# Side-chain changes in a nanobody against shikimate dehydrogenase

The starting design is a 124-residue nanobody (VHH) that sits on a mostly helical surface of its target, shikimate dehydrogenase (NADP(+)). All structures and binding effects here are computed, and none comes from experiment.

Target sequence: MDKYGLIGYPLGHSFSIGYFNEKFENEHINAQYINFEIPSIEDFKEVVDANPQLRGLNVTIPYKEQVIPYLDSLSPEAKAIGAVNVIRVTHKGNKTILKGFNSDVIGFTRSIEPLLERHHKKALILGTGGASKAINYGLKSLGLETKFVSRTKRADALTYEEITPEIIHEYNVIINCTPLGMYPNTDVCPTLPYEAMDSHTLLYDLLYNPDETLFMAKGREQGAVVKNGLEMLLLQAFASWEFWEGDEQR

Starting design: EVQLLESGGGEVQPGGSLRLSCAASGFTLEYSIMSWYRQAPGKQREWVSTIFPGDITSYAESVKGRFTISRDNAKNTLYLQMSSLRAEDTAVYYCAKYNGLRPFRLGNQEADYWGQGTLVTVKP

Residues are numbered sequentially along each chain, not by an antibody scheme. In the binder's CDR1, Tyr31 rests on target Gly18 and Ile33 on target Tyr19. In CDR2, Phe52, Pro53 and Ile56 gather around target Phe15. In CDR3, Pro103, Phe104 and Leu106 lie against target Phe238, Leu234 and Leu230, respectively. Binder Lys97 and framework Lys64 form salt bridges with target Glu22 and Asp211, respectively, and binder Asn99 hydrogen-bonds to target Asn26.

Each variant is made from the best design so far, the incumbent, and compared with it.

## F27V

Binder Phe27, a CDR1 residue without a persistent target contact, becomes valine. In terms of binding the target, F27V presumably makes the binder inferior to the starting design, which is kept.

The variant cannot be placed reliably on the target, so contacts do not explain the result. The aromatic ring may support the shape of CDR1 from within.

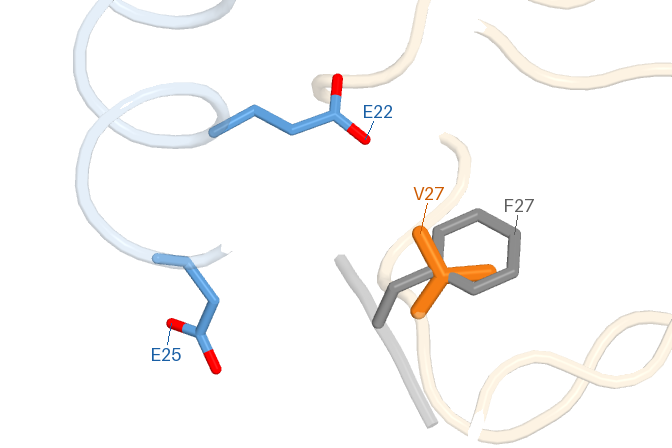
F27V with target Glu22 and Glu25, showing the old side chain in gray, the new one in orange and target residues in blue. Only one of the repeated predictions is pictured each time, with dashes for its possible hydrogen bonds; only those that persist from model to model count as bonds in the text.

## Y31R

Arginine replaces binder Tyr31, which rests on target Gly18. The predicted effect on binding is favorable, and Y31R enters the incumbent.

Arg31 keeps that contact, lies along target Asn21 and forms salt bridges with target Glu22 and Glu25. These glutamates sit about a helical turn apart, so a long, positive side chain probably suits them. Elsewhere, binder Glu61 gains a salt bridge to target Arg220, and binder Arg105 a hydrogen bond to the backbone of target Arg110.

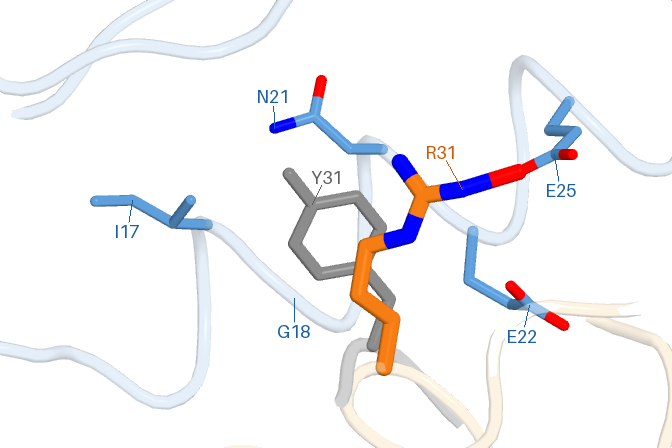
Y31R with target Gly18, Asn21, Glu22 and Glu25.

## S58Q

Binder Ser58 in CDR2, which hydrogen-bonds to target Asp211, becomes glutamine. Predicted affinity stays about the same, and serine is retained.

Gln58 hydrogen-bonds to target Asn228 and the backbone of target Tyr208, and touches target Asp211 and Leu230. The backbone of binder Tyr59 also bonds to Asp211. However, binder Ile56 leaves Leu230 and binder Arg105 loses its bond to target Arg110, so gains and losses may cancel.

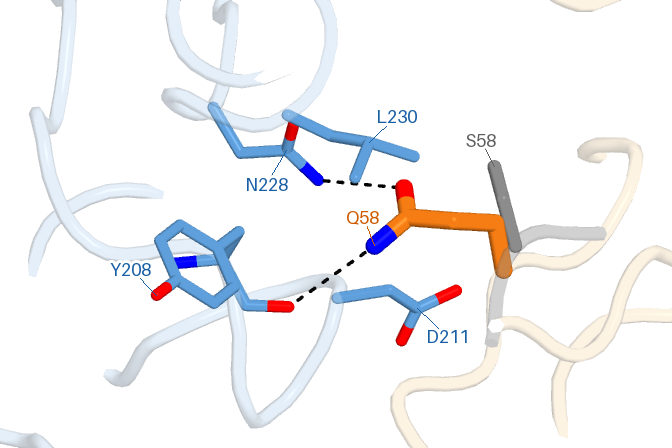
S58Q with target Tyr208, Asp211, Asn228 and Leu230.

## P53H

Histidine replaces binder Pro53, which sits in CDR2 against target Phe15 and Gly18. P53H is expected to make the binder far inferior to the incumbent and is dropped.

No dependable bound arrangement emerges. Glycine lets a partner approach the target helix closely, and the larger histidine ring may not fit there.

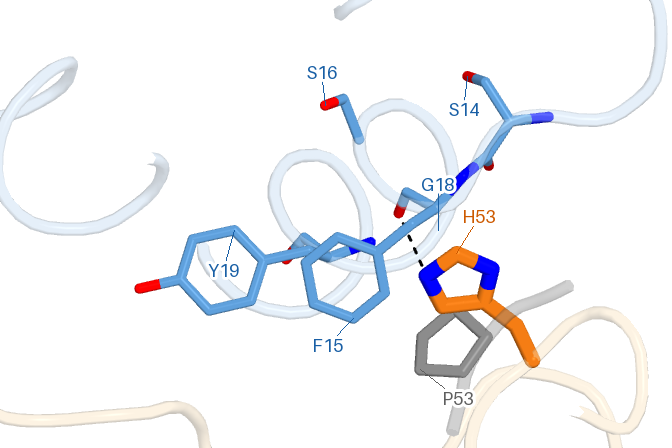
P53H with target Phe15, Gly18 and Tyr19.

## P53L

The same binder proline, against target Phe15 and Gly18, becomes leucine. The computed effect on binding is strongly detrimental, and Pro53 stays.

Again the binder finds no convincing placement. Hydrophobicity alone appears insufficient, and proline's compact shape or its restraint on the backbone may be what counts.

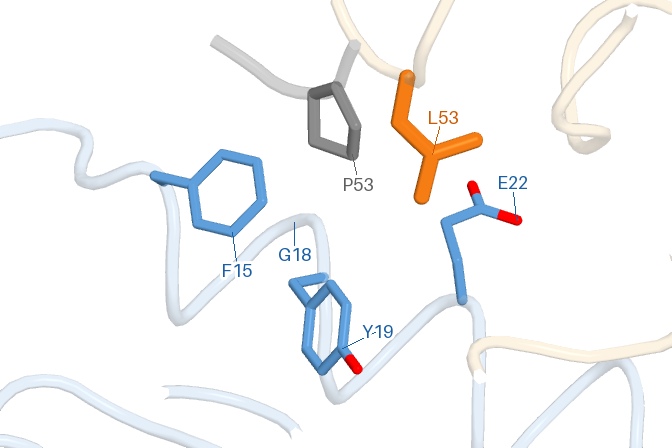
P53L with target Phe15, Gly18, Tyr19 and Glu22.

## L106F

Binder Leu106 in CDR3, which contacts target Leu230, becomes phenylalanine. Predicted affinity is essentially unchanged, and the incumbent stands.

Phe106 meets the same leucine, while binder Ile33 loses target Tyr19 and binder Arg105 loses its bond to target Arg110. The larger ring finds no additional partner, which may be why it brings no advantage.

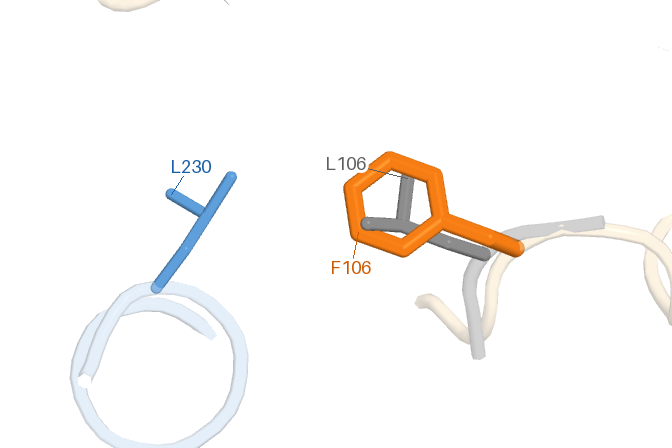
L106F with target Leu230.

## P103H

Histidine replaces binder Pro103, a CDR3 residue lying against target Phe238. P103H presumably makes the design a better binder than the incumbent, and it is carried forward with Y31R.

His103 itself has no lasting target contact, but the interface shifts. Binder Leu101 gains target Leu234, binder Phe104 gains target Leu235, and binder Tyr59 settles against target Asp211. Binder Ile33, Ile56 and Ser58 lose their respective contacts with target Tyr19, Leu230 and Asp211. The benefit is probably indirect: removing proline may let CDR3 seat its hydrophobic side chains better.

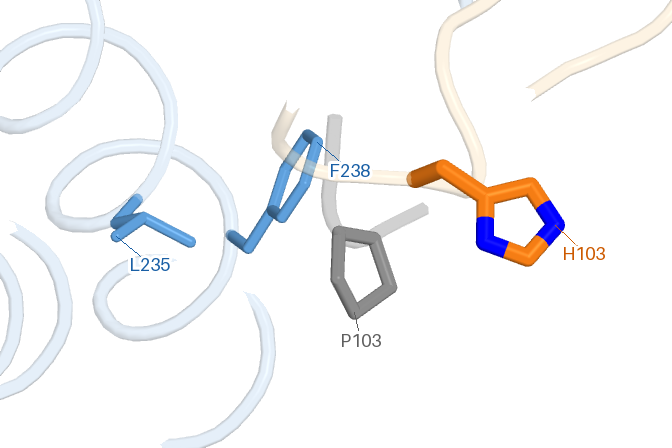
P103H with target Leu235 and Phe238.

## G54T/F104N

Binder Gly54 in CDR2, which grazes target Ser14, becomes threonine, and binder Phe104 in CDR3, which lies against target Glu231, Leu235 and Phe238, becomes asparagine. The modelled effect on binding is severely detrimental, and neither change is kept.

There is no trustworthy bound structure to inspect. Asparagine may cover the largely hydrophobic patch poorly, or threonine may strain a turn that needs glycine. The two effects cannot be separated here.

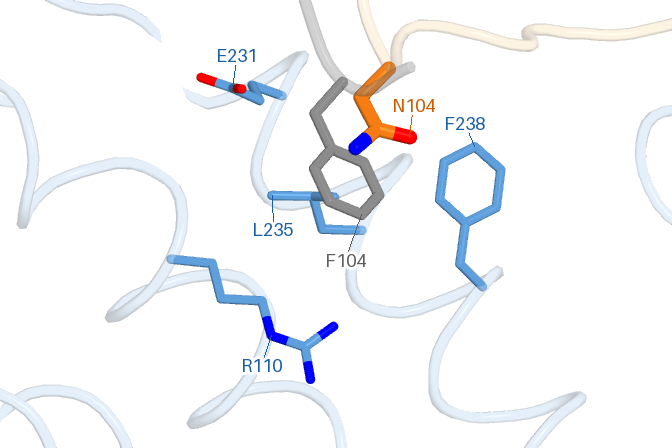
F104N with target Arg110, Glu231, Leu235 and Phe238.

## N99R

Binder Asn99 in CDR3, which rests against target Asn26 and hydrogen-bonds to it through its own backbone, becomes arginine. Predicted affinity goes down, so Asn99 remains.

Arg99 keeps the backbone bond but not the packing. Binder Arg31 loses its salt bridge to target Glu22, and binder Phe104 trades target Leu235 for Leu234. Another long, positive side chain may disturb the arrangement along this acidic helix.

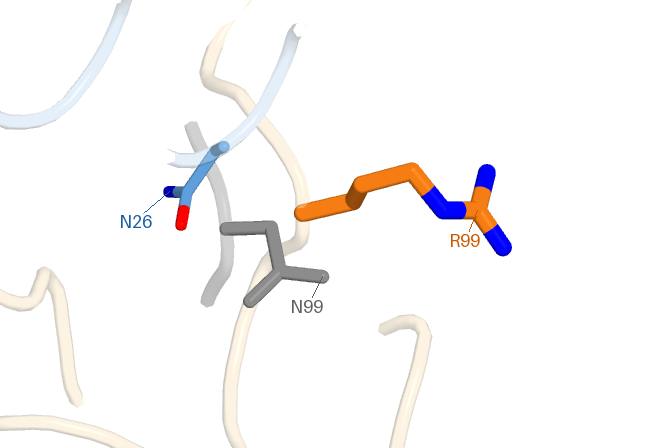
N99R with target Asn26.

## S32A/A111P

Binder Ser32 in CDR1, which brushes target Glu22, becomes alanine, and binder Ala111 in CDR3, with no consistent target contact, becomes proline. The pair is predicted to make the binder superior to the incumbent, and both changes join Y31R/P103H.

Ala32 still only brushes Glu22, and Pro111 makes no stable contact. Binder Leu101 gains target Tyr19, while binder Asn99 loses its backbone bond to target Asn26. These contacts do not clearly explain the gain. Better loop organization is possible, but neither change can be credited alone.

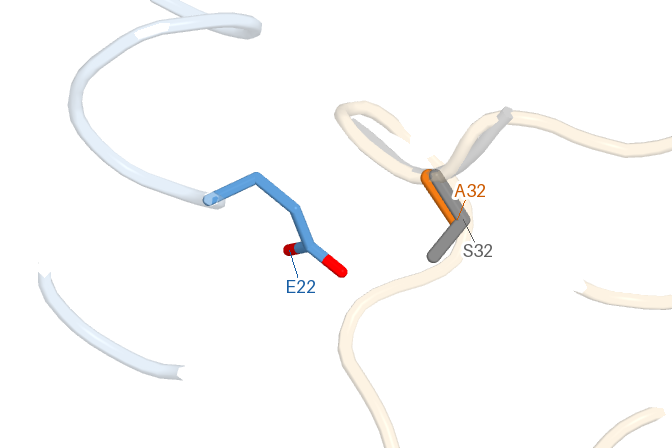
S32A with target Glu22.

## F52D

Aspartate replaces binder Phe52, which sits in CDR2 among target Phe15, Leu230 and Leu234. The predicted effect on binding is highly unfavorable, and Phe52 is kept.

The binder adopts a different pose, with Asp52 hydrogen-bonded to target His13. Burying a charge among nonpolar side chains is costly, which likely drives the rearrangement.

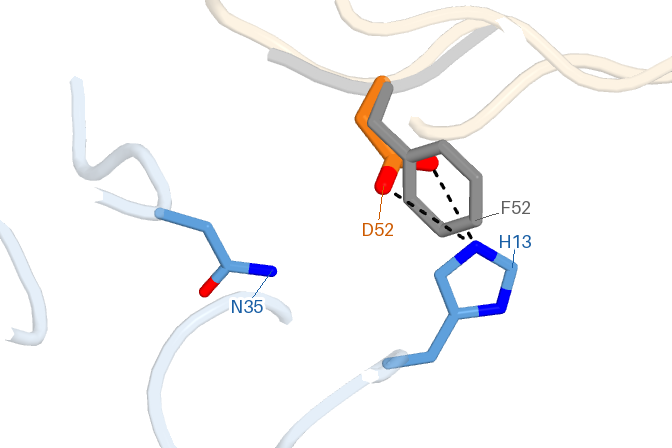
F52D with target His13 and Asn35, the old binder overlaid on the new pose.

## R31G

Binder Arg31, which runs along target Gly18, Asn21 and Glu22 and pairs with target Glu22 and Glu25, becomes glycine. Predicted affinity falls, and arginine stays.

Gly31 makes only glancing contact with Gly18 and Glu22. Losing both the packing and the salt bridges plausibly accounts for the decline.

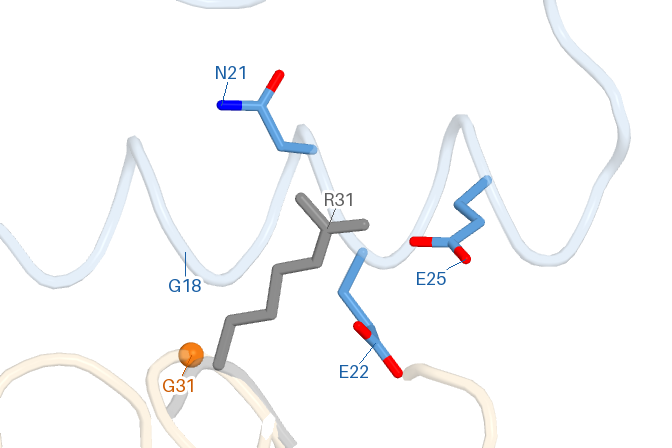
R31G with target Gly18, Asn21, Glu22 and Glu25.

## Y59N

Asparagine replaces binder Tyr59, a CDR2 residue leaning on target Asp211. Y59N presumably leaves binding on par with the incumbent, and it is not adopted.

Asn59 hydrogen-bonds to Asp211 through its own backbone. That interaction needs no ring, suggesting that the tyrosine side chain is dispensable.

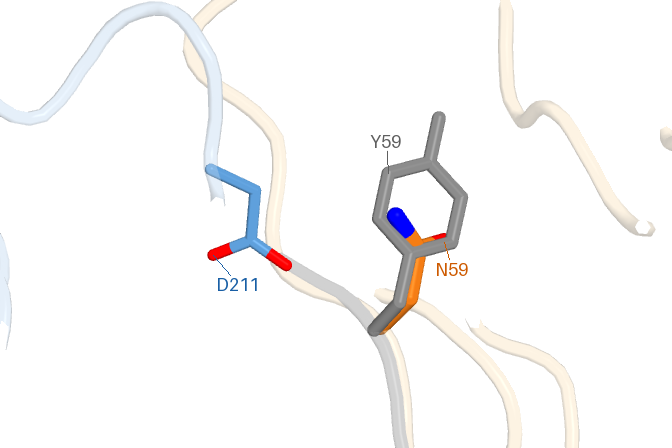
Y59N with target Asp211.

## P53N

Binder Pro53, still against target Phe15 and Gly18, becomes asparagine. The computed effect on binding is strongly detrimental, and the incumbent is unchanged.

Asn53 touches Gly18 and hydrogen-bonds to the backbone of Phe15 instead of packing against that residue. Binder Asn99 regains its backbone bond to target Asn26, and binder Leu101 loses target Tyr19. As with histidine and leucine, the likely cost is the loss of proline's close fit or rigidity, which new hydrogen bonds do not seem to repay.

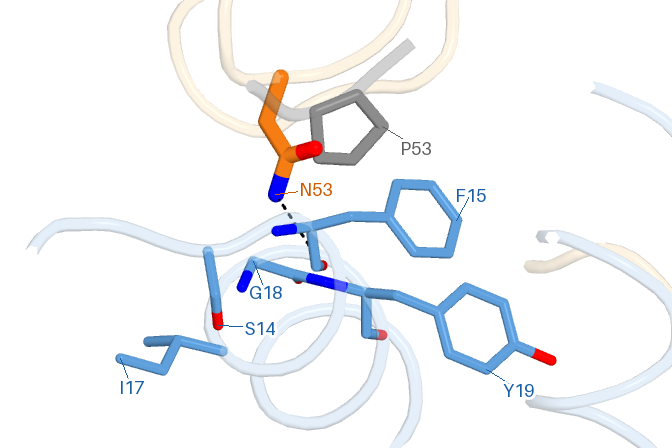
P53N with target Phe15, Gly18 and Tyr19.

## R31H

Histidine replaces binder Arg31, which contacts target Gly18 and Asn21 and forms salt bridges with target Glu22 and Glu25. Predicted affinity goes down, and Arg31 is retained.

His31 keeps only Gly18. Binder Pro53 gains target Tyr19, but binder Lys97 loses its salt bridge to Glu22. Histidine is shorter than arginine and mostly neutral, so, like tyrosine and glycine, it probably fails to complement the glutamates.

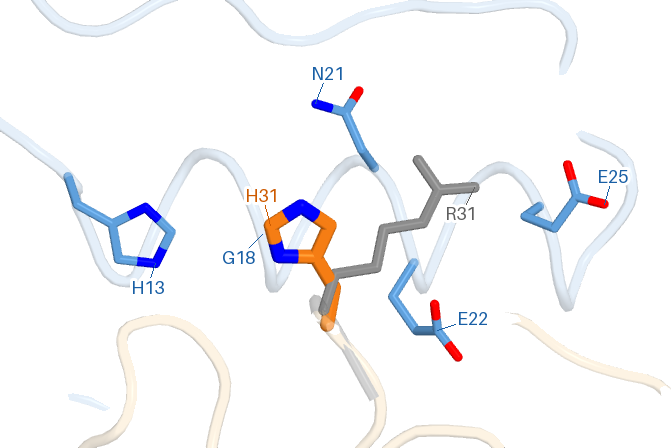
R31H with target Gly18, Asn21, Glu22 and Glu25.

## Y31R/S32A/P103H/A111P

The best design overall carries these four changes. It is predicted to bind far better than the starting design, although confidence in its modelled interface is moderate.

Final design: EVQLLESGGGEVQPGGSLRLSCAASGFTLERAIMSWYRQAPGKQREWVSTIFPGDITSYAESVKGRFTISRDNAKNTLYLQMSSLRAEDTAVYYCAKYNGLRHFRLGNQEPDYWGQGTLVTVKP

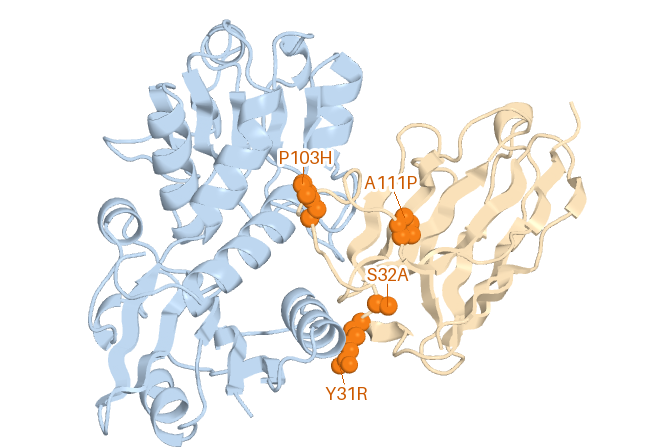
The whole final complex, with the target in pale blue, the binder in pale orange and side chains that differ from the start as orange spheres.

## What the target wants from a binder

The predictions favor a hydrophobic center, with binder Phe52 against target Phe15, Leu230 and Leu234 and a compact Pro53 against target Phe15 and Gly18. Binder Ile56, Leu101 and Phe104 extend this cover to target Tyr208, Tyr19 and Leu235, respectively, though none is varied alone.

Around that center, they favor well-placed positive charge, most clearly binder Arg31 facing target Glu22 and Glu25. The final model also pairs binder Lys97 with target Glu22, binder Lys64 with target Asp211, and binder Arg105 with target Glu231. Binder His103 and the Ala32/Pro111 pair are favored despite little direct contact, perhaps through loop shape. Binder positions 58, 59 and 106 tolerate the substitutions tried, without benefit.

The predictions argue against aspartate at binder position 52, replacing Pro53, giving up the long, positive side chain at 31, arginine at 99, valine at 27, and the G54T/F104N combination.